Reading changes to an antibody against a PadR regulator

The target is a PadR family transcriptional regulator from the Bacillus cereus group, possibly just one domain of it: MYDITETGEEIFSEMLREFPEKIATNNAEFLVRIALFEKLDYEGRKEILTIRQDVLHKQLTAIQSLHVSSSFITEVIEFSKSRIEHELLWITSLMKKI

The starting binder is an antibody Fv, with heavy (HC) and light (LC) variable domains: VH: QVQLQESGPGLVKPSETLSLTCTVSGGSISSGDYNWGWIRQPPGKGLEWIGSINYDGKTYYNPSLKSRVTISVDTSKNQFSLKMNSMTAADTAVYYCARDPLGFDEENFTILMGVLEYWGQGTLVTVSS VL: QSALTQPPSVSGAPGQRVAISCTGSSAKVFRFVYMHWYQQLPRTAPKLLIYGSFNRPSGVPDRFSGSQSGTSASLVITGLQPEDEADYFCQSYDVSLDAKVFGTGTKVTVL

Predicted starting complex, target first:
């Protein structure tokens, strides 16, 4: 079992580094990768954070392109914008700690 | 199923005003979930977004056309309309109306940029003397 | 006025893979926007084919797929069919203009 454990860690590390944009839009997939950063090197950590930042900027731009005048949709949009902006600040702070 | 149909004159003289109407069926234009858009396509060429309107009358225009364009909505008739002043030969095109959703992807919890869907079949407008 | 450039034409035999590029003229304007794709069959209105760069609406065959990197997006058709012969347009949002913008269009010819 000891050899399987080493191979298992390498497989997990490769799985964590696989961060295509569709996966990068998922909050749980992103946060799991953050929680397991100890299993990644600096380059892997930086790549995950950079890809997530790109996705968040796309989402923020999409919100800015929406032309709404009123309704509860506006409330959802404002909440989503605030959440994205807050997360971008957090990722910037996290970049200093990797 | 939502359907959109353009109507209006197929021929406009130079310098005159184009007036088109889009009739929406199978859905309500009064919903706050959608904007309603106009797009044009010169024969053999590409597509150009003209502008969109909310059910409450707020408009959004392509800056290249904004000085000549007015879009309006009549929720009681389930219609929205395009007026374009000072028509020239360069404005000869097929004009389409389309639904411009605000777009929320529930599966990915992502707000989508407004795509253009349920396009009408289009109406050719020729600008000629 | 279009800031999204596509090749004028691409061609392939039935069963082949073709790819259509859509490239923004400015990284600051297009890097952080989604690309949508429309299919326009001859003498018909455009039909939404791909939205949000990657997603197929219900009813669109899985041989159509989209990707995006930087200011460039691609539409890929695998297993090319005769009915895929059409014009294809990308569409995005120009942040500086606050406007929807379409690509220049690509004619796909099936040989």
């Amino acid at each position: 079992m000891y050899d399987i454990t080493e191979t298992g860690e390498e497989i997990f590390s490769e799985m964590l580094r696989e961060f295509p944009e569709k996966i990068a839009t998922n909050n749980a997939e992103f946060l799991v990768r953050i929680a397991l950063f100890e299993k990644l090197d600096y380059e892997g950590r930086k790549e995950i954070l950079t890809i997530r930042q790109d996705v968040l900027h796309k989402q923020l731009t999409a919100i800015q392109s929406l032309h709404v005048s009123s309704s509860f949709i506006t409330e959802v949009i404002e909440f989503s914008k605030s959440r994205i902006e807050h997360e971008l600040l957090w990722i910037t702070s996290l970049m200093k700690k990797i | 199923q939502v359907q959109l149909q353009e109507s209006g004159p197929g021929l406009v003289k130079p310098s005159e005003t184009l007036s088109l109407t889009c009739t929406v069926s199978g859905g309500s234009i009064s919903s706050g979930d959608y904007n309603w858009g106009w797009i044009r396509q010169p024969p053999g060429k590409g597509l150009e977004w003209i502008g969109s309107i909310n059910y409450d009358g707020k408009t959004y225009y392509n800056p290249s056309l904004k000085s000549r364009v007015t879009i309006s909505v009549d929720t009681s008739k389930n219609q929205f309309s395009l007026k374009m002043n000072s028509m020239t030969a360069a404005d000869t095109a097929v004009y389409y109306c389309a639904r411009d959703p605000l777009g929320f992807d529930e599966e990915n919890f992502t707000i989508l940029m407004g795509v253009l869907e349920y396009w009408g079949q289009g109406t050719l407008v020729t600008v000629s003397s | 006025q279009s800031a999204l450039t596509q090749p004028p034409s691409v061609s392939g035999a039935p069963g082949q893979r073709v790819a259509i590029s859509c490239t923004g003229s400015s990284a600051k304007v297009f890097r952080f926007v989604y690309m949508h794709w429309y299919q326009q069959l001859p003498r018909t209105a455009p039909k939404l084919l791909i939205y949000g760069s990657f997603n197929r609406p219900s009813g669109v065959p899985d041989r159509f797929s989209g990707s995006q990197s930087g200011t460039s997006a691609s539409l890929v058709i695998t297993g090319l069919q005769p009915e895929d012969e059409a014009d294809y347009f990308c569409q995005s949002y120009d942040v500086s203009l606050d406007a929807k913008v379409f690509g220049t269009g690509t004619k796909v010819t099936v040989l």

Numbering runs sequentially along each chain, not by an antibody scheme. Binder residues carry HC or LC, and all others belong to the target. Every structure and binding verdict here comes from computation, not measurement.

At the start, the light chain lies against a target helix running from D54 to S65 and also reaches E21. Both chains meet H67 in the loop that follows, while CDR-H3 touches the hydrophobic I63, L66, V68, V76 and I77. Each candidate is made from the running best, initially the starting design, and compared with it.

Q: What do HC N35F in CDR-H1, LC F32I in CDR-L1 and LC F54H in CDR-L2 together do to affinity?

A: Predicted affinity decreases, so the starting design stays. HC N35 normally hydrogen bonds to the backbone of H67, LC F32 lies across D54, H57 and K58, and LC F54 rests on E21. The candidate cannot be placed reliably on the target, and no single change can be blamed.

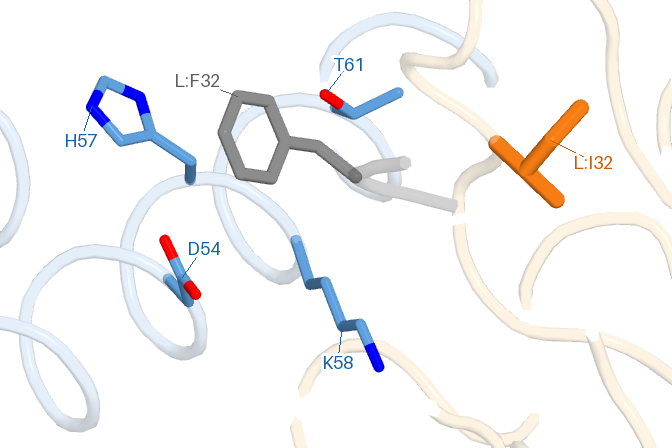
LC F32I is overlaid on the earlier pose, with the old side chain gray, the new one orange, and target D54, H57, K58 and T61 blue. These views use one predicted model apiece and draw its polar contacts as dashes; only those that persist from model to model count as bonds in the text.

Q: Does HC Y55Q, in CDR-H2, make binding tighter, looser or the same?

A: Looser, by prediction, and the change is dropped. The tyrosine has no steady target contact, and the glutamine version has no dependable pose, so contacts do not explain the loss.

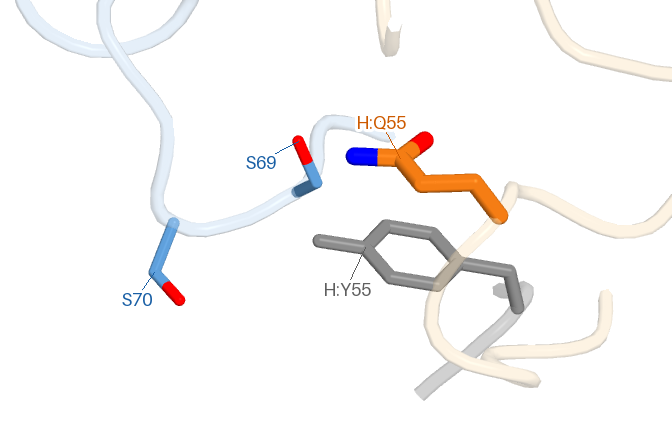
HC Y55Q is shown with target S69 and S70.

Q: With HC I111D in CDR-H3, is the complex more or less stable?

A: Less stable in the model, so the isoleucine stays. It sits against I63, L66 and I77. No reliable pose emerges with aspartate, plausibly because a charged group is costly to strip of water among hydrophobic side chains.

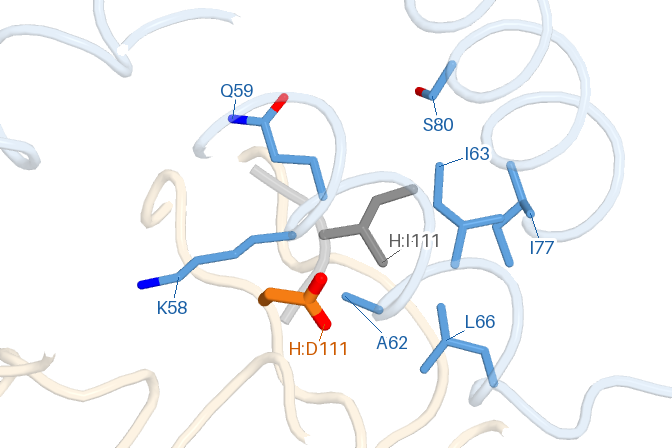
HC I111D is overlaid on the earlier pose, among target residues including I63, L66 and I77.

Q: Is LC D98K, in CDR-L3, likely to reinforce the interaction?

A: No, it is predicted to undermine it, and is set aside. The aspartate hydrogen bonds to H67, whereas the lysine candidate has no trustworthy placement. Lysine is longer, positive and unable to accept a hydrogen bond, which may make it a poor partner here.

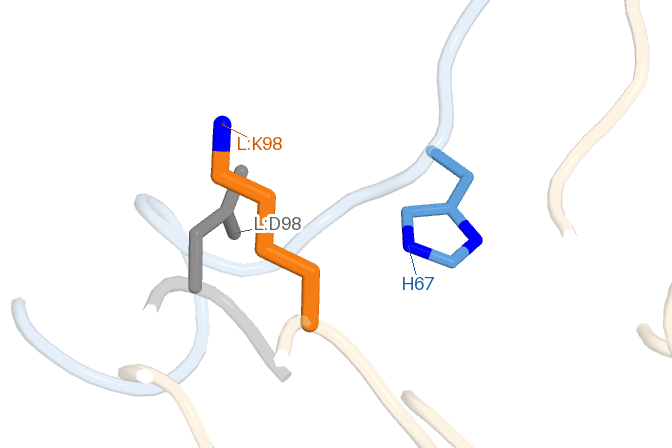
LC D98K is shown with target H67.

Q: How does affinity respond to HC Y60Q in CDR-H2 plus LC D98H?

A: Computed affinity falls, and neither change is kept. Both original residues engage H67, the tyrosine by packing and the aspartate by a hydrogen bond. Disturbing two of its partners may be the cause, but the new pose is uncertain and the effects cannot be separated.

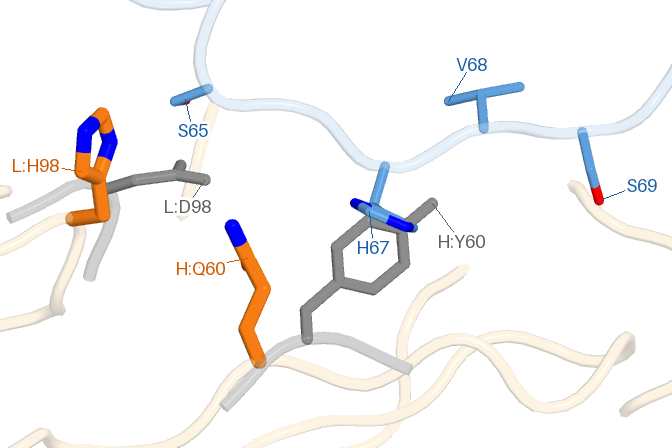
HC Y60Q and LC D98H appear with target S65, H67, V68 and S69.

Q: What is the verdict on HC N35W with LC S53D in CDR-L2: tighter, looser or the same?

A: Tighter, as modelled, and this becomes the running best. HC W35 retains the hydrogen bond to the H67 backbone and adds packing against that residue. Unlike the phenylalanine tried earlier, tryptophan has a ring that can donate such a bond. LC D53 forms a salt bridge with K58 where serine had no steady contact, though it also sits near the like-charged E21. Either change could be responsible. Nearby, LC F30 and LC V33 gain helix contacts, while LC R31 loses its salt bridge to D54 and LC F32 leaves D54 and H57.

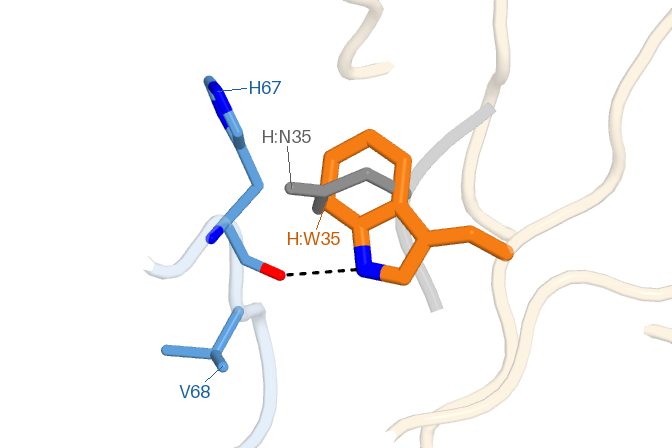
HC N35W is shown with target H67 and V68.

Q: If HC T110N in CDR-H3 and LC D53P go in, does the complex gain or lose stability?

A: It is predicted to be far less stable, and both are discarded. HC T110 only grazes Q59, while LC D53 supplies the salt bridge to K58. Proline removes that charge and may distort the loop, but with two changes and no reliable pose this remains a guess.

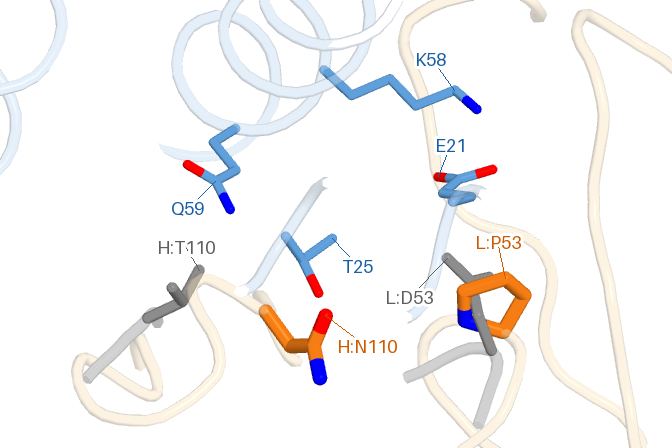
LC D53P and HC T110N appear with target E21, T25, K58 and Q59.

Q: Should we expect HC P101D, in CDR-H3, to strengthen the interaction?

A: Yes, it is predicted to, and the change carries forward. Neither residue steadily touches the target. Elsewhere, HC Y55 gains contact with S69, HC L102 meets L66, and the HC F109 backbone hydrogen bonds to R83, while HC N54 loses its hydrogen bond to S69. Removing the rigid proline perhaps lets the loop settle differently.

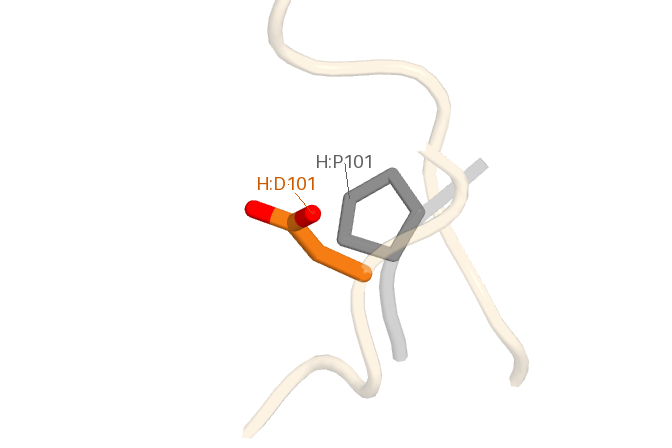
HC P101D is shown with no target residue close enough to draw.

Q: What is the effect on affinity of HC S31N and HC W35N in CDR-H1, together with HC I111V?

A: Predicted affinity drops, leaving the running best in place. HC position 31 makes no steady contact either way. HC N35 keeps the backbone bond to H67 but gives up tryptophan's packing on H67 and V68. HC V111 touches L66 instead of V76 and I77, where the isoleucine now sits. Either smaller side chain may fill the site less well.

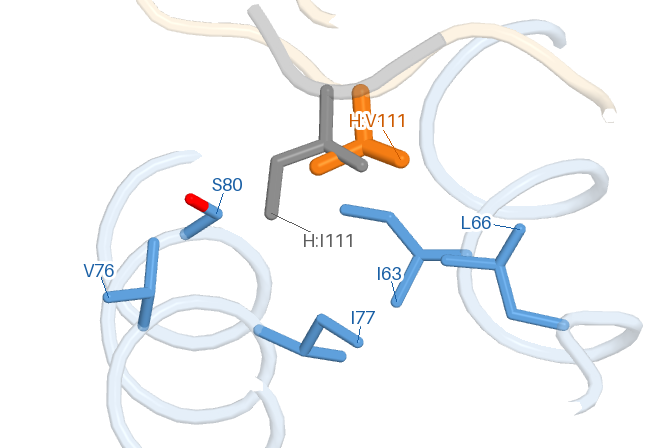
HC I111V is shown with target I63, L66, V76, I77 and S80.

Q: Tighter, looser or the same with LC Y34T in CDR-L1 and LC F54V?

A: Looser, according to the prediction, so both rings stay. LC Y34 covers K58 and A62, and LC F54 covers E21 and K22. Their shorter replacements make no lasting contact. The pose shifts, and HC F104 gains V76, I77 and S80, apparently too little to offset losses that also include the hydrogen bond from HC E107 to N26.

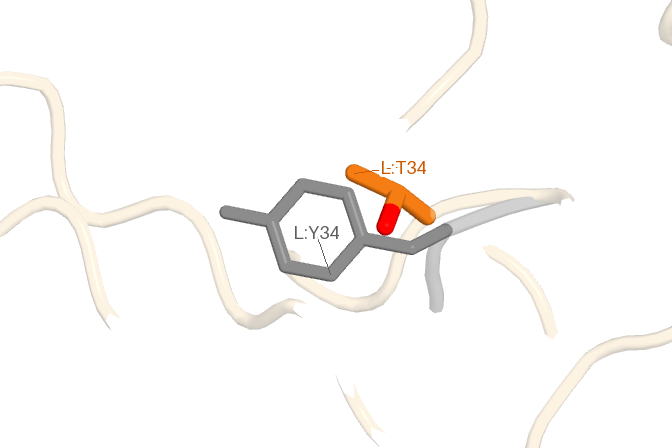
LC Y34T is shown with the old binder overlaid on the new pose and no target residue near enough to draw.

Q: Would HC D33W in CDR-H1 and LC F30I in CDR-L1 leave the complex more or less stable?

A: About equally stable in the model, and the running best stands. HC W33 packs against I73, where aspartate only brushes S70 and I73. LC I30 keeps H57 and K58 but trades D54 for T61. HC N54 and HC Y55 both come away from S69, so gains and losses may cancel.

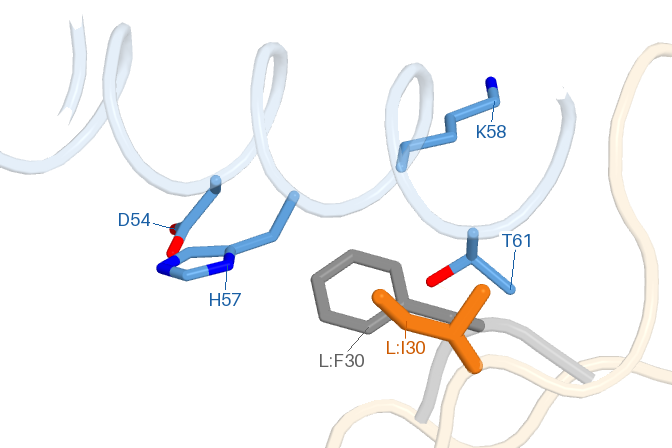
LC F30I is shown with target D54, H57, K58 and T61.

Q: Is the interaction likely to be reinforced by LC F54G?

A: No, the prediction is that it weakens greatly, and phenylalanine stays. Glycine has no side chain to lay against E21 and K22, and the candidate finds no convincing pose. This lone change suggests the ring matters, consistent with the earlier histidine and valine candidates, though added loop flexibility may also contribute.

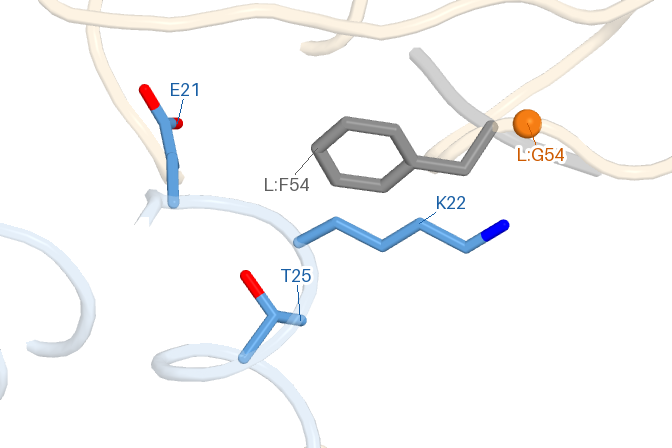
LC F54G is overlaid on the earlier pose beside target E21, K22 and T25.

Q: What happens to affinity with HC G114Q in CDR-H3, plus LC F32Y and LC V33S in CDR-L1?

A: Computed affinity increases, and all three carry forward. HC Q114 packs against L66 and H67 and hydrogen bonds to the H67 backbone, where glycine had no steady contact. LC Y32 lies on H57, K58 and T61, replacing a phenylalanine that is by now disengaged. LC S33 gives up valine's contact with A62 and just skims K58. LC R31 also regains its salt bridge to D54. The new contacts plausibly outweigh the losses, but the credit belongs to the set.

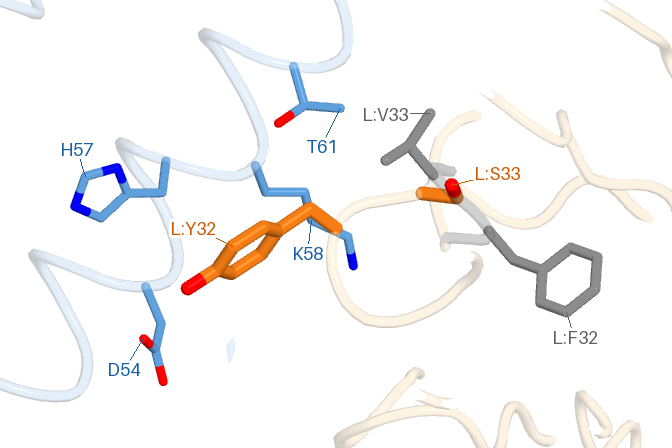
LC F32Y and LC V33S appear with target D54, H57, K58 and T61, the old binder overlaid on the new pose.

Q: On this new background, is binding tighter, looser or the same with LC D98K?

A: Far looser, as predicted, so aspartate remains. The hydrogen bond to H67 disappears, and lysine finds no steady partner. Packing contacts elsewhere are both gained and lost, but the missing bond is the most direct explanation to infer.

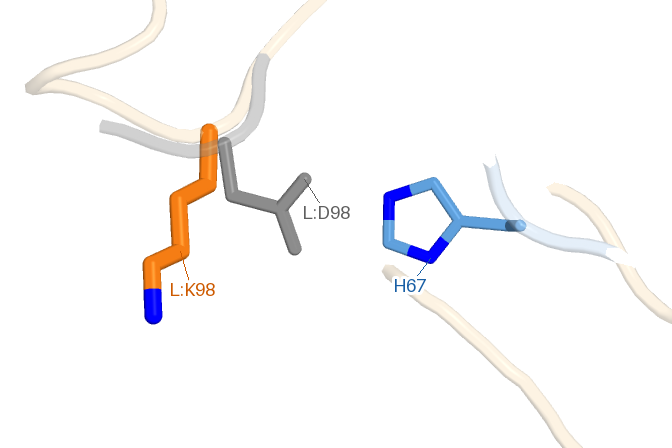
LC D98K is drawn beside target H67.

Q: If HC M113A in CDR-H3 and LC V95L in CDR-L3 enter the binder, is the complex more or less stable?

A: More stable, by computation, and both are kept. HC position 113 only brushes L66 either way. LC L95 packs against Q64 and S65, whereas valine scarcely reaches T61 and S65. HC T110 also settles on Q59 and HC I111 on L66, while LC Y32 trades T61 for D54. Leucine's reach may help, though neither change is tested alone.

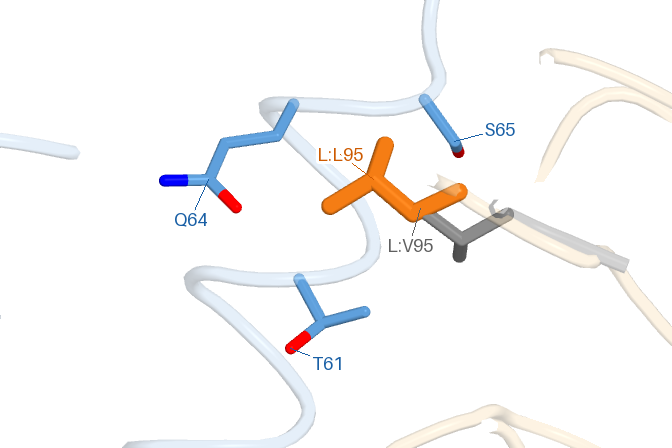
LC V95L is shown with target T61, Q64 and S65.

This candidate is the overall best, with a confidently modelled interface and far better predicted binding than the start. It carries HC N35W, HC P101D, HC M113A, HC G114Q, LC F32Y, LC V33S, LC S53D and LC V95L.

Its sequence is: VH: QVQLQESGPGLVKPSETLSLTCTVSGGSISSGDYWWGWIRQPPGKGLEWIGSINYDGKTYYNPSLKSRVTISVDTSKNQFSLKMNSMTAADTAVYYCARDDLGFDEENFTILAQVLEYWGQGTLVTVSS VL: QSALTQPPSVSGAPGQRVAISCTGSSAKVFRYSYMHWYQQLPRTAPKLLIYGDFNRPSGVPDRFSGSQSGTSASLVITGLQPEDEADYFCQSYDLSLDAKVFGTGTKVTVL

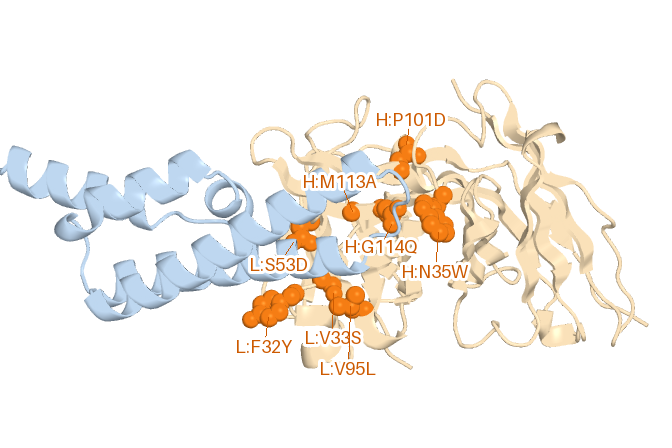
The final complex shows the target in pale blue and the binder in pale orange, with side chains that differ from the start as orange spheres.

The predictions favor a binder that surrounds H67, with aromatic packing from HC W35 and HC Y60, bonds to its backbone from HC W35 and HC Q114, and a hydrogen bond from LC D98. Along the adjoining helix they favor rings at LC Y32 and LC Y34, leucine at LC 95, and complementary charges, with LC R31 facing D54 and LC D53 facing K58. Many of these preferences rest on grouped changes or on contacts alone.

Single changes give firmer support to hydrophobic HC I111 near L66 and I77, aromatic LC F54 over E21 and K22, aspartate at LC 98, and aspartate over proline at the noncontacting HC 101. The predictions argue against putting an acidic side chain into the hydrophobic patch, offering lysine to H67, stripping the ring from LC 54, or assuming that a residue without steady contacts, such as HC Y55, is free to change.